The target is a type VI secretion system effector of the Hcp1 family, from Chlorobiaceae.

Target sequence: MVNNAYMIVIGQIQGKIKGPVTLAGRQDSFRVHGCSYEVVSPRDPGSGLPTGKRMHKPVTVVKDIDGASPLFMRALITNENINEVVLQFCHKDGAGRDMPYYTIRLLNAGLSGIRMLRKSDILPGAASWPSEREELSFTYQQITWKWEQGGISLTDDWKAPVV

Starting minibinder: MVYRFELEGHTYTIRLRVEPEPSKKYARVHLELSVDGEEPVRQTNRVPAEGLVRQRLGSLLVQVPIDDDSTEAQVVYADGRVEPVRLTRLPAS

In silico complex, binder last:
Amino acid sequence: MVNNAYMIVIGQIQGKIKGPVTLAGRQDSFRVHGCSYEVVSPRDPGSGLPTGKRMHKPVTVVKDIDGASPLFMRALITNENINEVVLQFCHKDGAGRDMPYYTIRLLNAGLSGIRMLRKSDILPGAASWPSEREELSFTYQQITWKWEQGGISLTDDWKAPVV
Amino acid sequence: MVYRFELEGHTYTIRLRVEPEPSKKYARVHLELSVDGEEPVRQTNRVPAEGLVRQRLGSLLVQVPIDDDSTEAQVVYADGRVEPVRLTRLPAS
Repeated sequence: MVNNAYMIVIGQIQGKIKGPVTLAGRQDSFRVHGCSYEVVSPRDPGSGLPTGKRMHKPVTVVKDIDGASPLFMRALITNENINEVVLQFCHKDGAGRDMPYYTIRLLNAGLSGIRMLRKSDILPGAASWPSEREELSFTYQQITWKWEQGGISLTDDWKAPVV
Repeated sequence: MVYRFELEGHTYTIRLRVEPEPSKKYARVHLELSVDGEEPVRQTNRVPAEGLVRQRLGSLLVQVPIDDDSTEAQVVYADGRVEPVRLTRLPAS
């Protein structure tokens, strides 16, 4: 069973960039179809020893093409600071409601890229809605990972010194 | 503040002026970024007081810390690769 994930984006100039979700309690968010990020400790290939501080690659999010797609492109083109990105990964509770269990929050973020993803036309049928998606890549200064049950969290800032 | 860094045979110059807000949680930042002495790109932005400012230059995104103690910035390439760069702080004269 695939759990739902949602995103909220707050631009410094545009404010909350409104997505198409109309579900109560999640109005104006974005349904997230894919998410990836990577934090690595660089290592010498020969020795395996650390060679520098951890590196935070951009967080990449896949969403449907929607009315906000031009607004994200505007943010990219104009270098608009993205004050906050919140990603909530949910599971269903006993009533079938989406309850967040893992939250990623990016602070002082920016769009590093937008990539359009056109799904293959291999799946014929009535309007295969939606077939077009986009990949948003966010850099960030600060990231928080939170396991909601029990409130276990970690915050990292790429400016923080190594050791 | 004036910084320089080298990347792929080019010299980048960053001029940064930081105006803290009364709350001291945010600052207004004025950034000028140039490569090899060419006409700079400019922006004004509001960022967290210990934050950074971002400026695109061609296909690169340059991420610059706004505090005085920084020795490092980052360049983000179009393919998502992130590279740290060492900042050289220039004299105020």

None of these binders has been made or tested, so every structure and binding effect described here is a prediction.

## E50G

Q: The binder's E50 sits in a loop, where its backbone hydrogen bonds to the target's Q141 and K159. What does E50G do?

A: The predicted stability of the complex is about the same, and the parent sequence stays. G50 keeps both bonds, which suggests that the backbone does the work here.

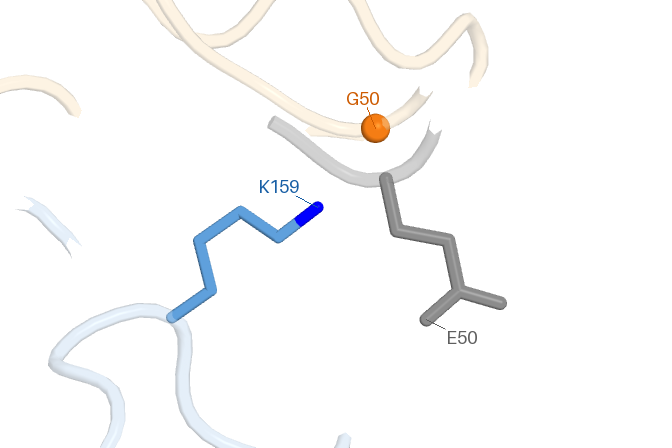
E50G beside the target's K159, with the old side chain in gray, the new one in orange and target residues in blue. The close-ups each come from a single predicted structure, whose polar contacts are dashed; the text follows the consensus of the predictions, so the two can differ.

## P48A and Q55M

Q: The binder's P48 rests against the target's N108, while Q55 only grazes the target's N79. What follows from combining P48A and Q55M?

A: The pair is predicted to destabilize the complex and is dropped. A48 has no lasting target contact, and M55 stays marginal. Binder residues Q43 and R54 gain hydrogen bonds to the target's N79, while N45 loses one to the target's Q12. Losing the proline's packing may be the cost, but neither substitution is tried alone.

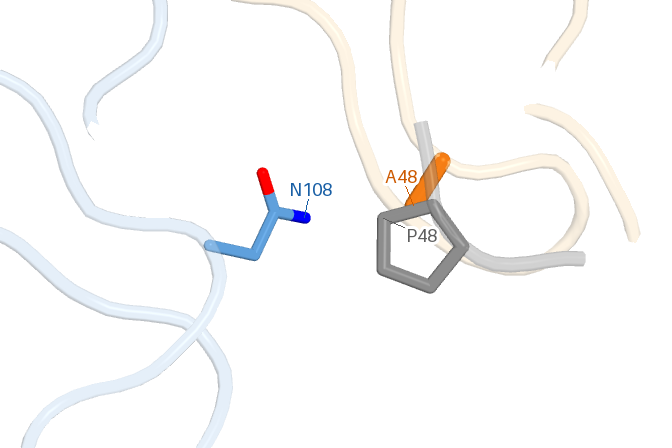
P48A next to the target's N108.

## V82E

Q: V82, on a binder strand, packs against the target's M55. How does V82E fare?

A: This variant is predicted to destabilize the complex, so valine stays. E82 touches the target's P58 instead of M55. A charged side chain is probably a poor substitute for valine beside a nonpolar methionine.

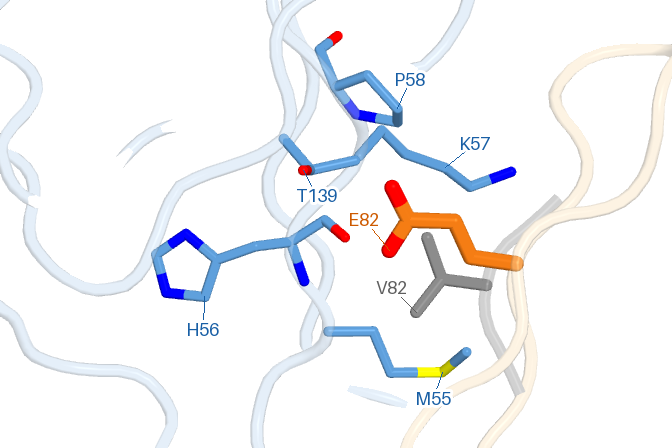
V82E with the target's M55, H56, K57, P58 and T139.

## N45R

Q: The binder's N45 hydrogen bonds to the target's Q12. What happens with N45R?

A: Little changes in predicted stability, and the substitution is not kept. R45 lies against the target's N79, which also gains a hydrogen bond from the backbone of the binder's R54. Either these contacts compensate, or the bond to Q12 contributes little.

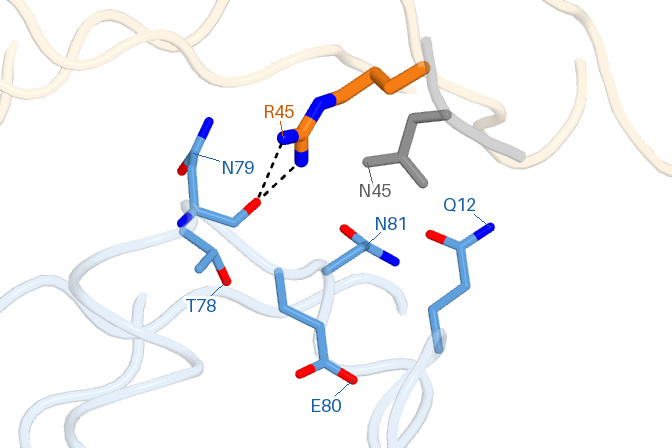
N45R among the target's Q12, T78, N79, E80 and N81.

## V82G

Q: V82G removes the binder side chain that contacts the target's M55. What is the effect?

A: The substitution is predicted to destabilize the complex severely and is discarded. No reliable binding arrangement emerges, so there are no new contacts to read. Glycine cannot cover M55, and its flexibility may also loosen the binder's strand.

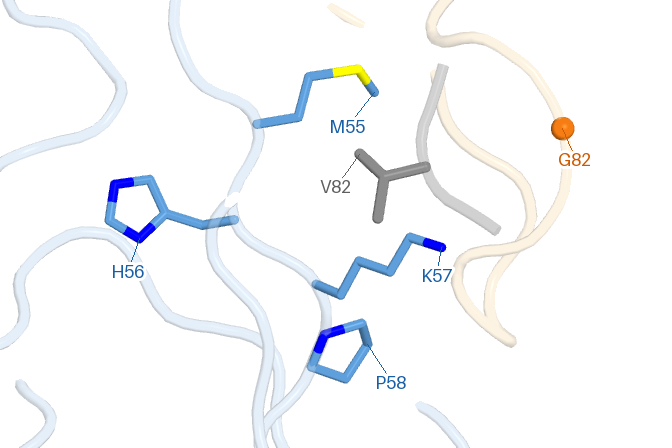
V82G, laid onto the earlier design's pose, with the target's M55, H56, K57 and P58.

## Q55T and R56T

Q: The binder's Q55 brushes the target's N79, and the backbone of R56 hydrogen bonds to that same residue. What about Q55T together with R56T?

A: The complex is predicted to be about as stable as before, and the parent sequence stands. Both threonines only skim N79. Hydrogen bonds from the binder's N45 to the target's Q12 and from the binder's E50 to the target's Q141 also disappear, so none of the lost bonds seems essential.

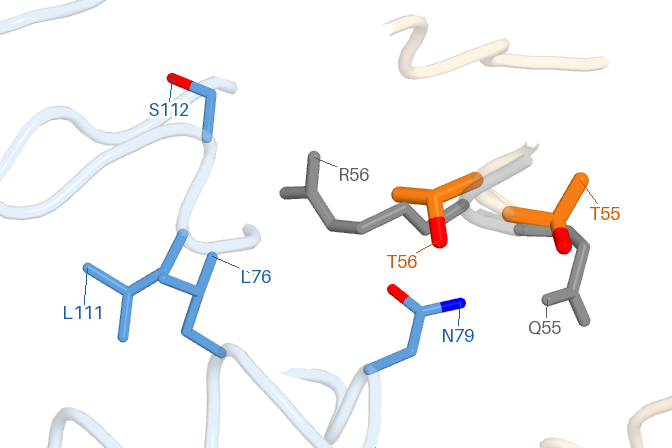
R56T and Q55T near the target's L76, N79, L111 and S112.

## P84L

Q: The binder's P84 lies on the same strand as V82 and also touches the target's M55. What does P84L bring?

A: Leucine is predicted to stabilize the complex, and this variant becomes the parent sequence. L84 reaches the target's K53 and W158 as well as M55. The binder's V82 adds a contact with the target's K57, although N45 loses its bond to the target's Q12. The longer nonpolar side chain probably fills space between methionine, tryptophan and the hydrocarbon stem of lysine.

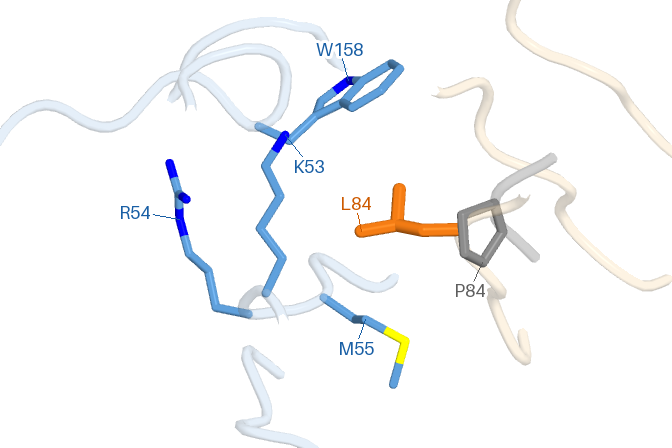
P84L with the target's K53, R54, M55 and W158.

## R56L

Q: In the new parent sequence, the binder's R56 hydrogen bonds to the backbone of the target's S112. How does R56L compare?

A: The prediction is a less stable complex, so arginine remains. L56 packs against the target's L76, but the S112 bond is gone, and the binder's L84 loses touch with the target's M55. Threonine was tolerated here in an earlier background, so the cost may lie in that shift in packing more than in a need for arginine.

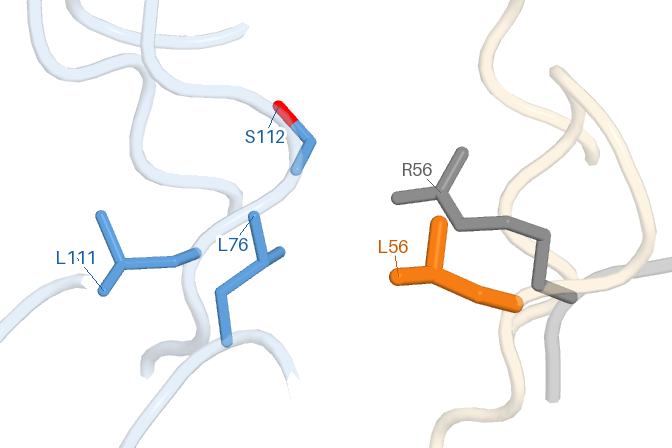
R56L near the target's L76, L111 and S112.

## E38G and Q74F

Q: The binder's E38 is a loop residue with no persistent target contact, while Q74 lies against the target's W158. What do E38G and Q74F do together?

A: They are predicted to destabilize the complex, and neither is kept. G38 still makes no stable contact, and F74 touches the target's M55 and W158. However, the binder's L84 loses W158, and G51 and P65 lose their contacts with the target's K159. The bulky ring may crowd its neighbors, though an effect of glycine on the loop cannot be excluded.

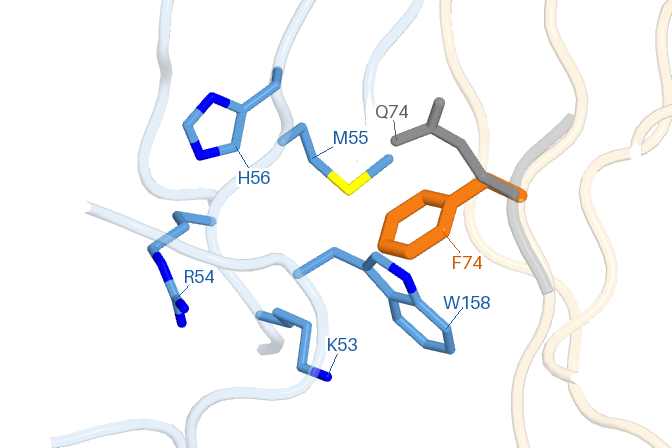
Q74F with the target's K53, R54, M55, H56 and W158.

## L52V and Q74F

Q: The binder's L52 packs against the target's Q141 and W158, and Q74 shares that tryptophan. What happens when L52V accompanies Q74F?

A: This combination is predicted to destabilize the complex, leaving the parent sequence in place. V52 retains the packing and adds backbone hydrogen bonds to the target's N108 and Q141, while F74 touches the target's H56 and W158. The binder's R54 gains bonds to the target's N79 and N108, but G51 loses its bond to K159. Q74F is common to two destabilizing variants, making it the likelier cause, although it is never isolated.

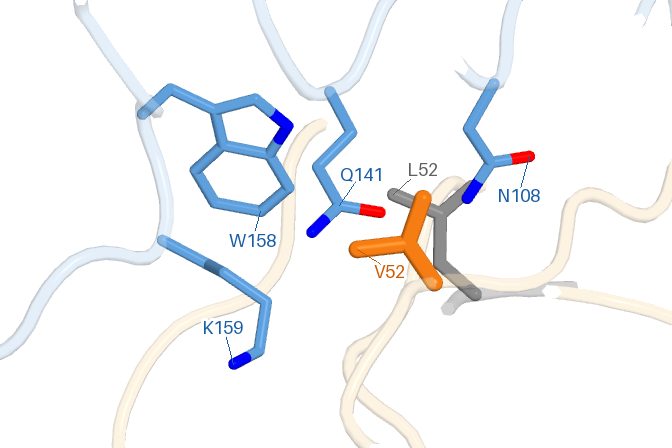
L52V with the target's N108, Q141, W158 and K159.

## Q63T and V82S

Q: The binder's Q63 packs against and hydrogen bonds to the target's T139, while V82 contacts the target's M55 and K57. What is the result of Q63T with V82S?

A: A large destabilization of the complex is predicted, and both are set aside. The binder has no dependable placement on the target. Small, polar serine would fit the pattern of earlier losses at position 82, but this variant alone cannot separate the two substitutions.

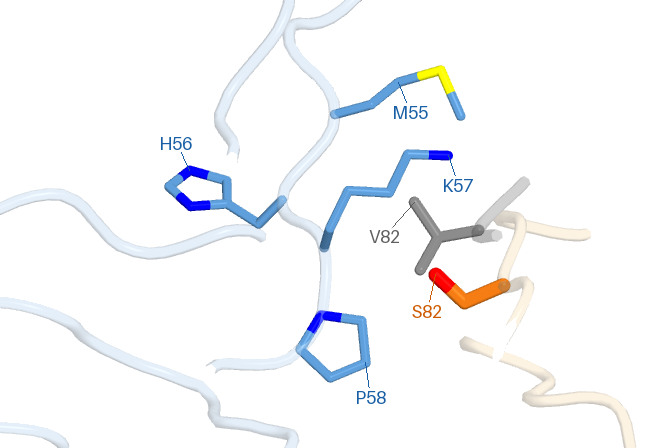
V82S beside the target's M55, H56, K57 and P58.

## Q63T

Q: How does Q63T behave alone, given the binder glutamine's contacts with the target's T139?

A: Predicted stability is essentially unchanged, and the substitution is not carried forward. T63 leaves T139 and just brushes the target's W158. The binder's L52 and V82 pick up the target's K159 and P58, respectively, while G51 loses K159 and V76 loses T139. The glutamine's bond appears dispensable, which points to V82S as the main problem in the previous variant.

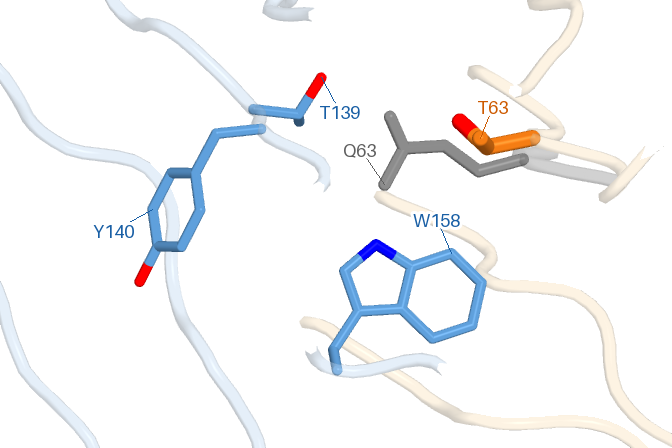
Q63T with the target's T139, Y140 and W158.

## V47Q and L61S

Q: The binder's V47 makes only glancing contact with the target's Q12, and L61 rests on the target's S112. What comes of V47Q plus L61S?

A: The pair is predicted to destabilize the complex sharply and is rejected. No trustworthy bound structure is found. Both substitutions make a nonpolar strand residue polar, which could disturb the binder's fold as well as its packing on S112. Their separate effects are unknown.

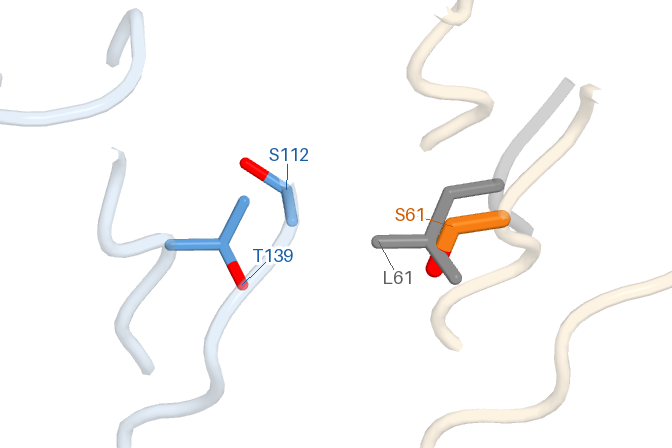
L61S near the target's S112 and T139.

## R54N

Q: The binder's R54 hydrogen bonds to the target's N81 and T139 and to the backbone of N108 and A109, while packing on A109 and G110. What does R54N do?

A: Asparagine is predicted to destabilize the complex, so R54 stays. N54 makes only faint contact with the target's N79, N81, A109, G110 and T139. The binder's R46, E50 and P65 also lose contacts with the target's Q12, Q141 and W158, respectively. Asparagine probably lacks the reach to replace arginine, whose long stem lies over small residues while its tip donates several hydrogen bonds.

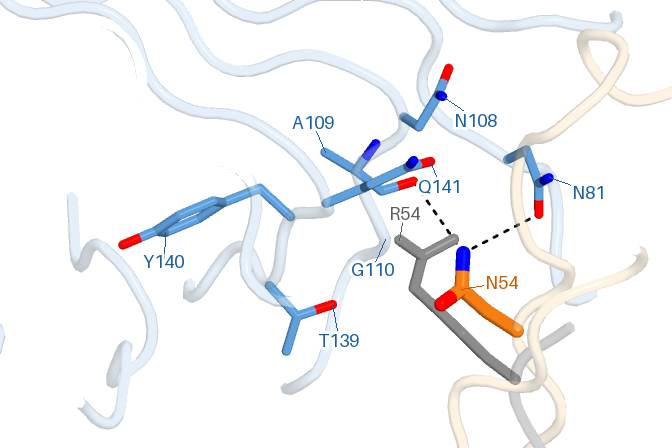
R54N with the target's N81, N108, A109, G110, T139, Y140 and Q141.

## L52V and G80N

Q: The binder's L52 contacts the target's Q141 and W158, while G80 sits at the fringe of the target's K57 and P58. How does L52V fare with G80N?

A: Together they are predicted to stabilize the complex, and both join the parent sequence. V52 again makes backbone hydrogen bonds to the target's N108 and Q141, and it packs on Q141, W158 and K159. N80 lies against the target's P58 and hydrogen bonds to S137.

The binder's Q43 and R54 gain bonds to the target's N79, while E50, G51 and Q63 each give up a contact. Valine may suit the strand's backbone geometry, and asparagine reaches a polar partner that glycine cannot. Neither is tried alone, so the credit belongs to the pair.

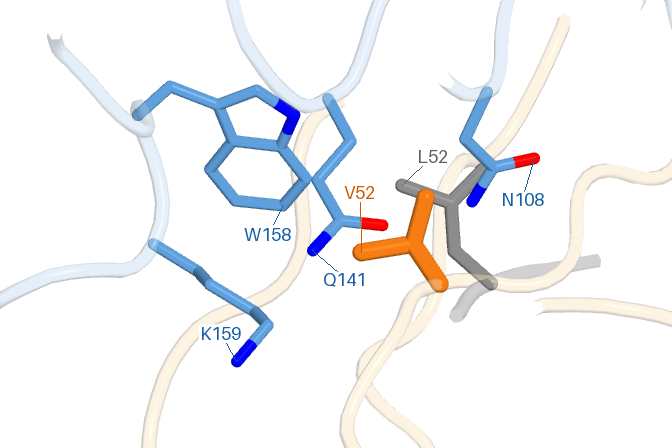
L52V among the target's N108, Q141, W158 and K159.

## The resulting design

The best design carries L52V, G80N and P84L. Its interface is modelled with confidence, and the complex is predicted to be much more stable than the starting one.

Final sequence: MVYRFELEGHTYTIRLRVEPEPSKKYARVHLELSVDGEEPVRQTNRVPAEGVVRQRLGSLLVQVPIDDDSTEAQVVYADNRVELVRLTRLPAS

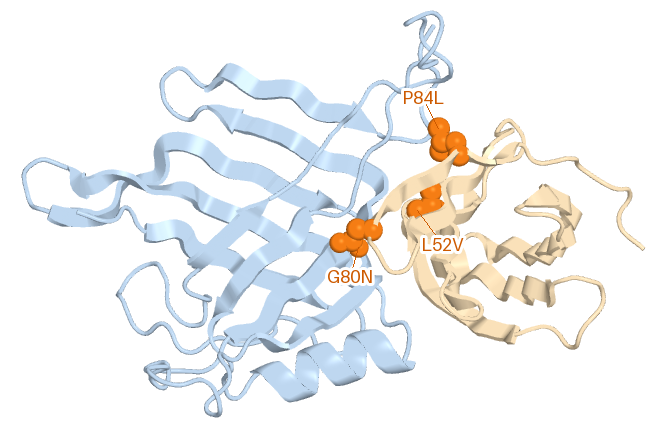
The whole final complex, with the target in pale blue, the binder in pale orange and side chains that differ from the start as orange spheres.

## What this target wants

The predictions favor nonpolar side chains around the target's M55 and W158: valine at binder position 82 and leucine at 84. They also favor a long hydrogen bond donor, arginine, at binder position 54, reaching the target's N81 and the backbone of N108 and A109. Valine at binder position 52, bonding through its backbone to the target's N108 and Q141, is favored together with asparagine at 80, facing the target's P58 and S137.

The binder's D67 and E72 form salt bridges with the target's K159 and K53, though neither is varied. Binder positions 45, 50 and 63 each tolerate the substitution tried there.

The clearest things to avoid are glycine, serine or glutamate at binder position 82, a short side chain at 54, and leucine at 56. On evidence from paired substitutions only, the predictions also favor keeping the binder's V47, P48 and L61, and avoiding a bulky phenylalanine at 74 beside the target's W158.